The target is a DUF2922 domain-containing protein from Lactobacillales.

Target sequence: MLKIKYENGGGTESIEYKSAADFLANQRLEVPDLEDYYKIVDVTLDGKPVELKDKTIIGLYKKFDNEDD

Starting antibody Fv, with VH and VL each numbered sequentially: VH: EVQLVESGGGLVKPGGSLKLSCTASGFDLDKKELSWVRQTPEKRLEWVAFIGGPDDETYYPDTVKGRFTISRDNAENTLYLQMSSLKSEDTAIYYCARIKMLSFSYWGLGTTLTVSS VL: DIQMTQSPSSLSASLGGRVTITCKASQDIDDILAWYQHKPGKGPRLLIHYASSSGPGIPSRFSGSGSGRDYSFSISNLEPEDVATYYCLQMQEGASFGAGTKLELK

The predicted pose of the binder on its target:
């Protein structure tokens, strides 16, 4: 369970995905749930914090897209 | 289906002004990162305006800064490029594009501006 | 400003073959590089983003690689619809395109 708390300019919101793979698939859609520039307030994967150098949705995408390297 | 349709191109004399429009369908423009990109007669691609981020920040390359203004009207779901003090080197096909994944992910078909005496 | 040097300017290759196009950035662009296909009368089509990730609906015969300043794009199993001009784009700082590579089939 990936849980994301983010800021979209209009306030803080939350969204969940079953897995990192489901998040990646959503962001590849024509109209994904989240914009790349949204700032991440908090993110956990299966209850554990996810460490990010770039605390944005695109930063999270890059981390998971490259994680199997 | 995401579509972007540009309009408003034409023939303008040097020093003139023109406003381009880009109407979006399949998504709302609000909070989206968007750009105008042009293709010159030499087939080079150049970005000319950007709008996006939490406060609708705008950015321009030095070649057009002070002459071009990008804006959007969320109620009309339309992106604009107001161009003034036009020069012959502004002659190009102008595309509007949606930015996603640090790239221009969706493009319109373009509208042509010719600046000529 | 980041300059992109794209090579070669044109290619001719056979159906079913493989081609490789390169782009070199004037400074490190941290994999923030995309590849586009452009055909006359149409808008450019995103093929690869973030140096190596496929765009939506893009066949696996299109691939990208590289890091730092040096990036490559390949098309395998060339098909007639691949006749187009191809461009790289960096968006690490502003946006800069390569000069393009015209692909023809022979």
């Amino acid at each position: 369970m990936l849980k994301i708390k983010y800021e979209n300019g209009g306030g803080t919101e939350s969204i969940e995905y079953k897995s990192a793979a489901d998040f990646l698939a959503n962001q590849r859609l024509e109209v994904p749930d989240l914009e790349d520039y949204y700032k991440i307030v908090d993110v956990t994967l299966d209850g554990k914090p996810v460490e990010l150098k770039d605390k944005t949705i695109i930063g999270l995408y890059k981390k998971f897209d490259n994680e199997d390297d | 289906e995401v579509q972007l349709v540009e309009s408003g191109g034409g023939l303008v004399k040097p020093g003139g002004s023109l406003k381009l429009s880009c109407t979006a369908s399949g998504f709302d423009l609000d909070k989206k990162e968007l750009s105008w990109v042009r293709q010159t007669p030499e087939k080079r691609l150049e970005w000319v305006a950007f709008i996006g981020g939490p406060d609708d920040e705008t950015y321009y390359p030095d070649t057009v800064k002070g002459r071009f203004t990008i804006s959007r009207d969320n109620a009309e779901n339309t992106l604009y490029l107001q161009m003034s003090s036009l020069k012959s080197e502004d002659t190009a096909i102008y595309y509007c594009a949606r930015i996603k994944m640090l790239s221009f992910s969706y493009w319109g078909l373009g509208t042509t501006l010719t600046v000529s005496s | 400003d980041i300059q992109m040097t794209q090579s070669p300017s044109s290619l001719s290759a056979s159906l079913g073959g493989r081609v490789t196009i390169t782009c070199k950035a004037s400074q490190d662009i941290d994999d923030i590089l995309a590849w586009y296909q452009h055909k006359p009368g149409k808008g450019p089509r995103l093929l690869i983003h973030y140096a190596s990730s496929s765009g939506p609906g893009i066949p696996s015969r299109f691939s990208g690689s590289g890091s730092g300043r040096d990036y490559s794009f390949s098309i395998s199993n060339l098909e007639p619809e691949d006749v187009a001009t191809y461009y790289c784009l960096q968006m690490q700082e502003g946006a800069s395109f390569g000069a393009g590579t015209k692909l023809e089939l022979k």

All structures and binding outcomes here are computational estimates, and none has been measured.

## Trial 1: VH 54 and VL 53

VH Pro54→Ala with VL Ser53→Ile is predicted to render the binder neither more nor less potent. In CDR-H2, alanine rests against target Tyr37 as proline does, and neighbouring VH Gly53 gains a backbone hydrogen bond to that tyrosine. In CDR-L2, isoleucine has no hydroxyl and gives up the serine's hydrogen bond to target Asp65. The gain and loss may cancel. The starting design remains the current lead.

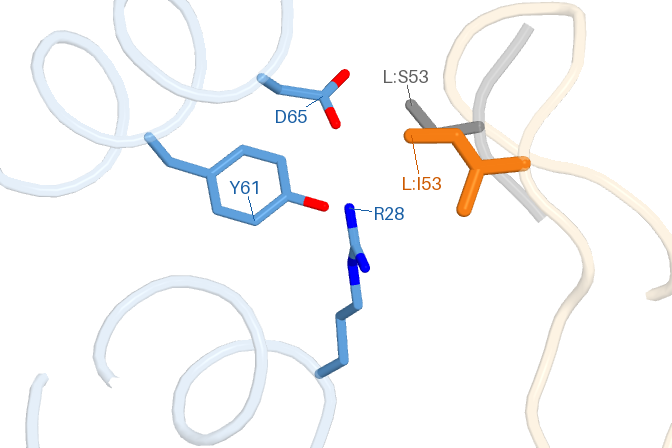
VL Ser53→Ile beside target Arg28, Tyr61 and Asp65, with the old side chain gray, the new one orange and target residues blue. Throughout, dashed lines are the polar contacts of just the one model drawn; the text follows the consensus of the predictions, so the two can differ.

## Trial 2: VH 27 and VH 33

The variant with VH Phe27→Arg and VH Glu33→Ala behaves in the model as a severely compromised binder. In the current lead, these CDR-H1 residues lie against target Val31 and Tyr37, respectively. Removing the glutamate might ease repulsion from target Asp36, but the pair also sacrifices an aromatic ring and shortens a packing side chain. No reliable complex emerges, so the cause is uncertain. Both mutations are dropped.

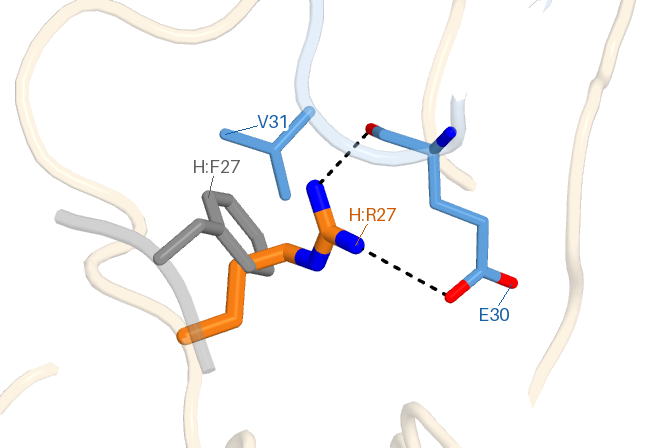
VH Phe27→Arg beside target Glu30 and Val31.

## Trial 3: VH 54 and VL 50

Let's talk about VH Pro54→Trp with VL Tyr50→Asp. Predicted binding hardly changes. The large indole keeps the contact with target Tyr37 and also reaches Glu7, Asn8 and Gly9. The aspartate replaces packing against target Lys62 with a salt bridge, but sits near the like charge of target Asp65, which may offset the benefit. More contact need not mean a better design, and the current lead stays.

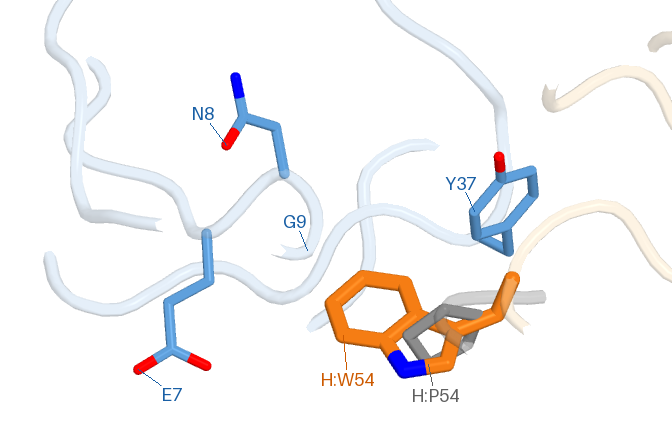
VH Pro54→Trp beside target Glu7, Asn8, Gly9 and Tyr37.

## Trial 4: VH 32 and VL 30

In silico, VH Lys32→Met with VL Asp30→Gln should lower affinity. Each mutation removes a charge facing its opposite: the lysine lies against target Glu35, and the aspartate forms a salt bridge with target Lys62. Lost charge complementarity is a plausible cause, though the variant cannot be placed on the target with confidence. Neither mutation is kept.

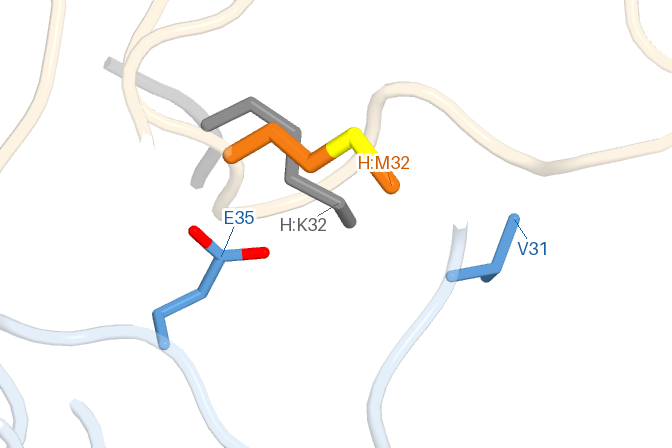
VH Lys32→Met beside target Val31 and Glu35.

## Trial 5: VH 31 and VH 101

VH Lys31→Gly with VH Met101→Leu is predicted to render the binder far more potent. VH 31 hydrogen-bonds to target Tyr37 through its backbone, so glycine can still do the job. In CDR-H3, leucine retains methionine's packing against target Gln27, Arg28 and Tyr61, and its backbone hydrogen bond to Asp36. Elsewhere, VL His49 gains a hydrogen bond to target Tyr61.

Such similar contacts do not fully explain so large a gain. Leucine is less flexible than methionine and may cost less to immobilize, but neither mutation is tested alone. Both enter the current lead.

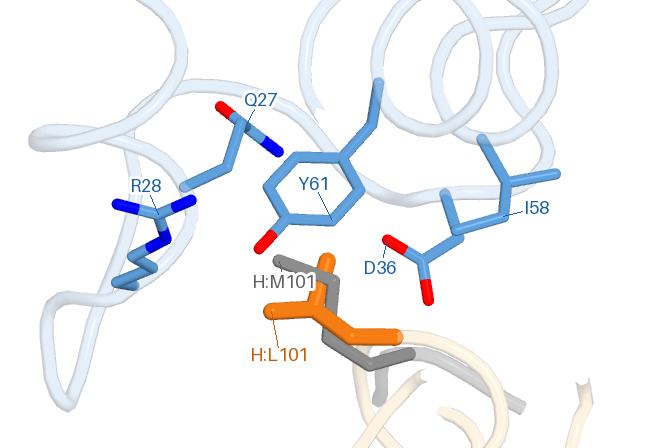
VH Met101→Leu among target Gln27, Arg28, Asp36, Ile58 and Tyr61.

## Trial 6: VH 27 and VL 53

The variant with VH Phe27→Trp and VL Ser53→Thr is modelled as roughly equivalent to the current lead. The phenylalanine now only grazes target Val31, and the larger tryptophan does no more. Threonine preserves serine's hydroxyl and the hydrogen bond to target Asp65. These conservative mutations are not carried forward.

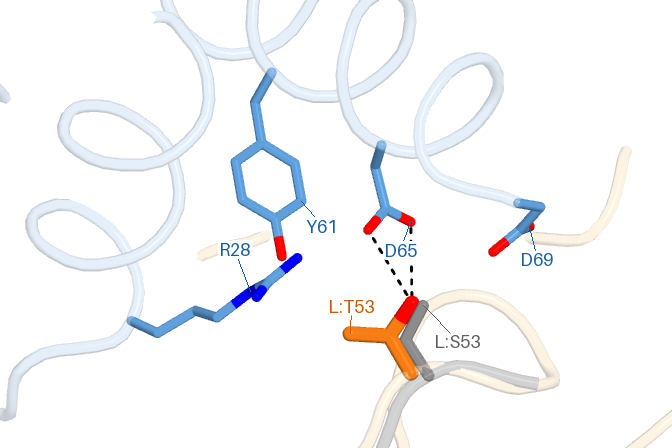
VL Ser53→Thr beside target Arg28, Tyr61, Asp65 and Asp69.

## Trial 7: VL 32 and VL 53

Now consider VL Ile32→Asp with VL Ser53→Thr. The pair helps predicted binding. In CDR-L1, an isoleucine that scarcely reaches target Lys62 becomes a carboxylate that forms a salt bridge with it, and VH Leu102 also settles against that lysine. Threonine keeps the hydrogen bond to target Asp65 and adds packing there. Since threonine brings no evident gain in trial 6, the salt bridge is the likelier contributor, although it is not isolated. Both mutations join the current lead.

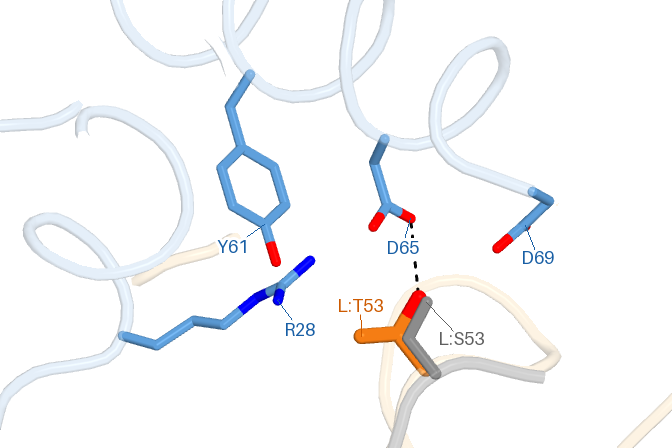
VL Ser53→Thr with target Arg28, Tyr61, Asp65 and Asp69.

## Trial 8: VH 100 and VH 106

In silico, VH Lys100→Met with VH Tyr106→Asp should reduce affinity. Methionine still touches target Pro32, but cannot donate the lysine's hydrogen bonds to the backbone of target Gln27 and Leu29. Aspartate loses the tyrosine's contact with target Glu30, perhaps through charge repulsion. The effects spread: VH Val2 loses its backbone hydrogen bond to Glu30, and VH Arg98 shifts to that residue's backbone, leaving VH Lys32 to pair with target Glu35. The current lead is unchanged.

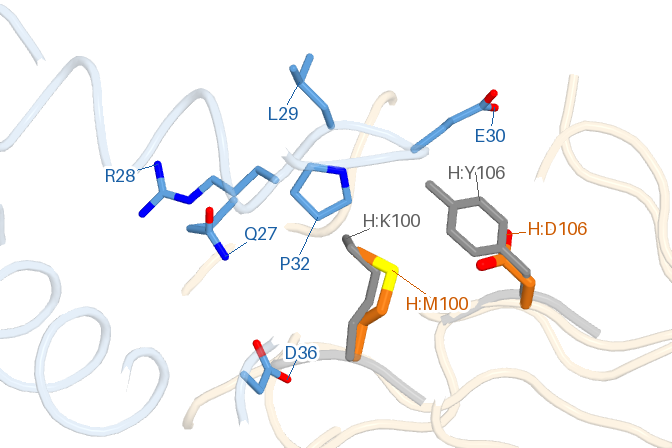
VH Lys100→Met and VH Tyr106→Asp near target Gln27, Leu29, Glu30 and Pro32.

## Trial 9: VH 99 and VH 100

VH Ile99→Val with VH Lys100→Arg is expected to leave the binder about as potent as before. Neither residue at VH 99 makes a stable target contact. Arginine, another positive hydrogen-bond donor, reproduces the lysine's contacts with target Gln27, Leu29 and Pro32. Elsewhere, contacts gained with target Ile58 and Lys62 may balance others lost with Gln27, Arg28 and Glu30. Neither mutation is adopted.

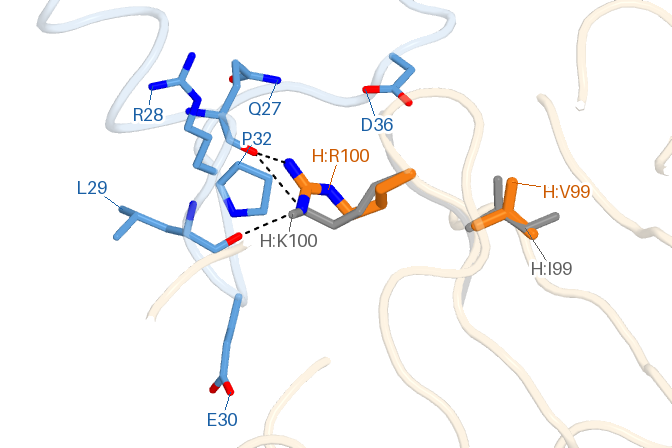
VH Lys100→Arg and VH Ile99→Val with target Gln27, Arg28, Leu29 and Pro32.

## Trial 10: VH 32 and VH 33

The variant with VH Lys32→Pro and VH Glu33→Phe behaves computationally as a much weaker binder. The new residues still meet target Glu35 and Tyr37, respectively, so local packing does not explain the drop. However, hydrogen bonds disappear between VH Val2 and target Glu30, and between VL Tyr50 and target Asn66. Proline removes a positive charge near Glu35 and may strain CDR-H1, while phenylalanine may be too bulky. Both are discarded.

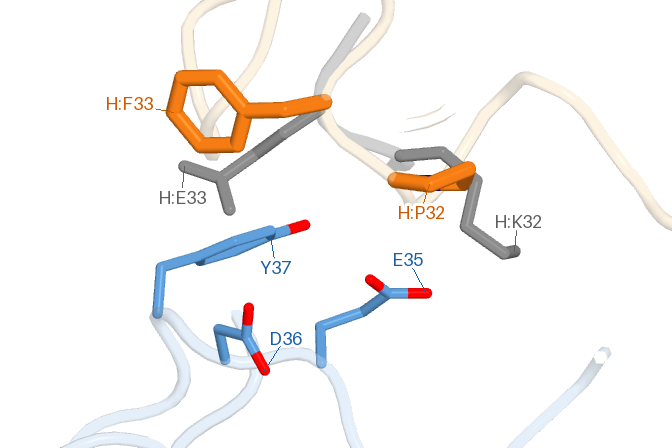
VH Lys32→Pro and VH Glu33→Phe beside target Glu35, Asp36 and Tyr37.

## Trial 11: VH 101 and VL 56

Let's turn to VH Leu101→Pro with VL Pro56→Thr. This pair badly hurts predicted binding. The original VL proline only brushes target Arg28, whereas the leucine nestles among target Gln27, Arg28 and Tyr61 and bonds to Asp36 through its backbone. Proline lacks an amide hydrogen and restricts loop shape, which makes VH 101 the main suspect, although there is no dependable bound structure to check. The current lead stands.

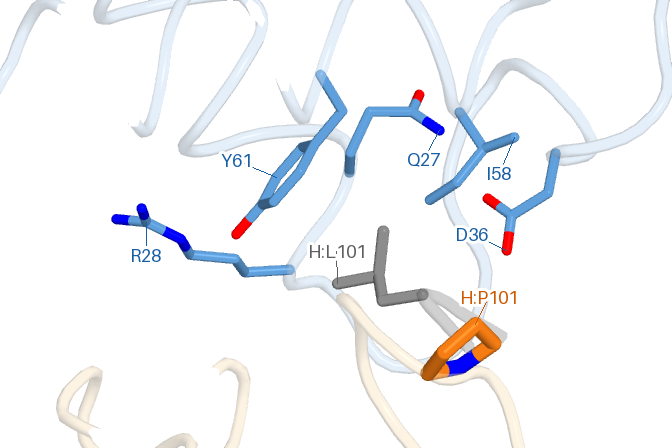
VH Leu101→Pro among target Gln27, Arg28, Asp36, Ile58 and Tyr61.

## Trial 12: VH 106 and VL 53

By computation, VH Tyr106→Lys with VL Thr53→His should lower affinity. Histidine preserves both the hydrogen bond and the packing with target Asp65. Lysine might seem a natural partner for target Glu30, yet it makes only glancing contact where the tyrosine ring packed. Hydrogen bonds from VH Val2 to Glu30 and from VL His49 to target Tyr61 also vanish. With trial 8, this suggests that VH 106 benefits more from a broad ring than from either charge. Neither mutation is kept.

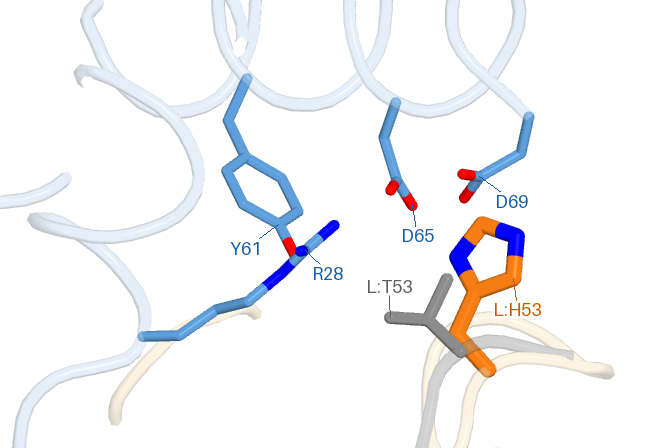
VL Thr53→His beside target Arg28, Tyr61, Asp65 and Asp69.

## Trial 13: VH 53 and VL 50

VH Gly53→Asp with VL Tyr50→Ile is predicted to render the binder more potent. Aspartate supplies a side chain to lean on target Tyr37, which glycine hardly reaches. Isoleucine gives up the tyrosine's contacts with target Asp65 and Asn66, including a hydrogen bond, and fits against Tyr61 and Lys62. VL Asp30 now makes both a salt bridge and a backbone hydrogen bond to Lys62, perhaps because the smaller residue leaves that lysine room to move. Both mutations pass into the current lead.

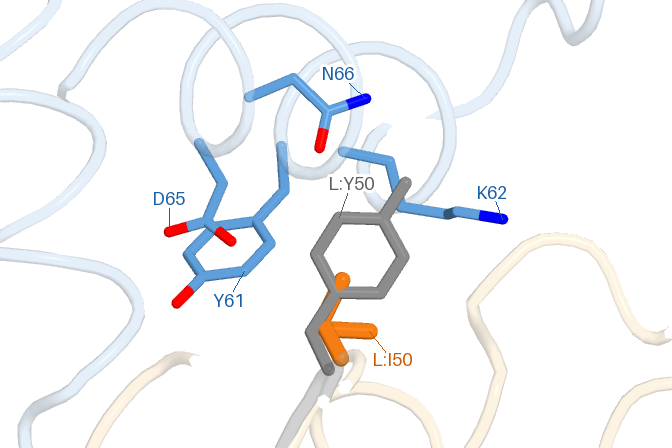
VL Tyr50→Ile beside target Tyr61, Lys62, Asp65 and Asn66.

## Trial 14: VH 54 and VL 50

The variant with VH Pro54→Lys and VL Ile50→Tyr is modelled as a greatly compromised binder. The flexible lysine loses proline's contact with target Tyr37, and VH Glu33 also loses its hold on that ring. The restored tyrosine recovers target Asp65 and Asn66, but VL Asp30 no longer bonds to target Lys62. Two separate patches therefore appear to suffer, and the current lead is retained.

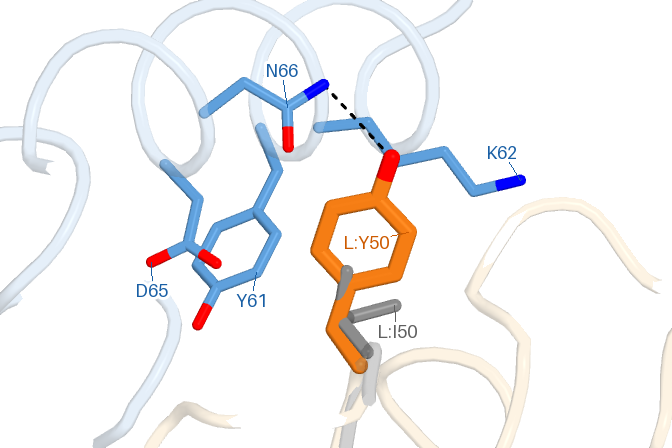
VL Ile50→Tyr beside target Tyr61, Lys62, Asp65 and Asn66.

## Trial 15: VH 54 and VH 100

Let's talk about VH Pro54→Lys with VH Lys100→Arg. The combination hurts predicted binding. Arginine maintains the contacts with target Gln27, Leu29 and Pro32, but VH Lys54 again fails to engage target Tyr37, and VL His49 stops packing against target Tyr61. Because arginine is tolerated in trial 9, the lysine at VH 54 is the more probable cause. Both mutations are set aside.

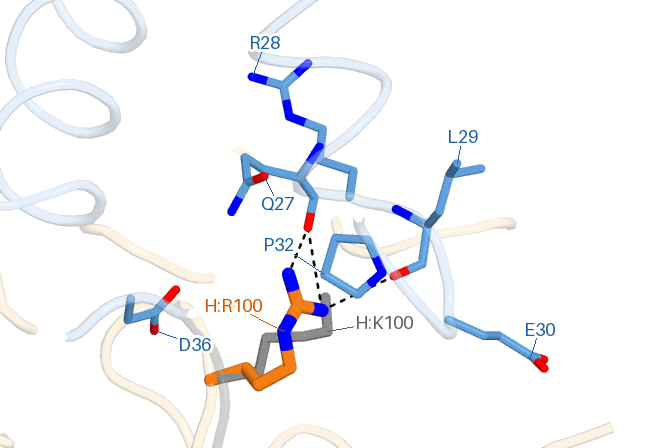
VH Lys100→Arg near target Gln27, Leu29, Pro32 and Asp36.

## Trial 16: VH 53 and VH 100

In silico, VH Asp53→Gly with VH Lys100→Arg should not appreciably alter affinity. Arginine again stands in for lysine, while glycine surrenders most of the aspartate's contact with target Tyr37. That contact thus seems dispensable, hinting that VL Ile50 matters more in trial 13, unless arginine is compensating here. The current lead stays.

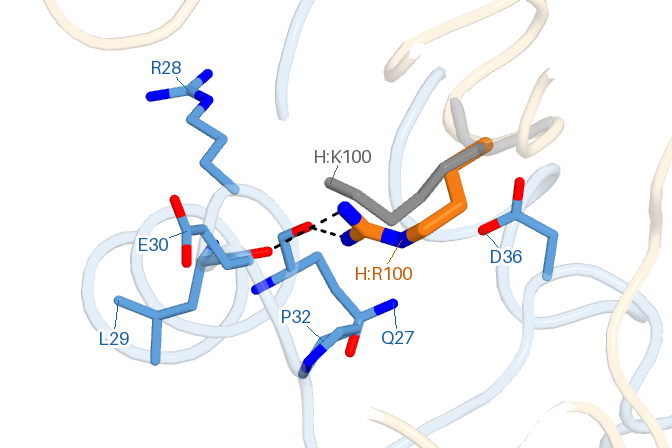
VH Lys100→Arg with target Gln27, Leu29, Glu30 and Pro32.

## The resulting design

The best design overall comes from trial 13. It carries VH Lys31→Gly, Gly53→Asp and Met101→Leu, together with VL Ile32→Asp, Tyr50→Ile and Ser53→Thr. It is predicted to bind far better than the starting design, and its interface is modelled with confidence.

Final sequence: VH: EVQLVESGGGLVKPGGSLKLSCTASGFDLDGKELSWVRQTPEKRLEWVAFIGDPDDETYYPDTVKGRFTISRDNAENTLYLQMSSLKSEDTAIYYCARIKLLSFSYWGLGTTLTVSS VL: DIQMTQSPSSLSASLGGRVTITCKASQDIDDDLAWYQHKPGKGPRLLIHIASTSGPGIPSRFSGSGSGRDYSFSISNLEPEDVATYYCLQMQEGASFGAGTKLELK

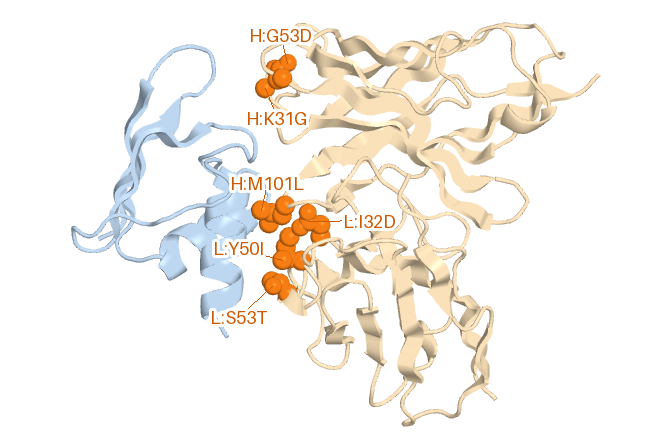
The whole final complex, with the target pale blue, the binder pale orange and side chains that differ from the start as orange spheres.

## What this target wants

In CDR-H3, the predictions favor a positive hydrogen-bond donor, lysine or arginine, at VH 100 to meet the backbone of target Gln27 and Leu29. They favor a hydrophobic leucine at VH 101 against target Gln27, Arg28 and Tyr61, in combination with glycine at VH 31, and an aromatic ring at VH 106 against target Glu30.

Along the target's loop, the preferred design pairs VH Lys32 and VH Arg98 with Glu35, and surrounds Tyr37 with the VH 31 backbone and the side chains of VH 33 and 54. On the target's helix, the predictions favor acidic residues at VL 30 and 32 around Lys62, a compact hydrophobic residue at VL 50, and a small hydroxyl side chain at VL 53 for Asp65.

The changes to avoid, each seen only alongside another mutation, are proline at VH 32 or 101, lysine at VH 54, charged replacements for the rings at VH 27 and 106, and loss of charge at VH 32, VH 100 or VL 30. The predictions also favor leaving VH Glu33 alone: despite its closeness to target Asp36, both variants that replace it fare far worse.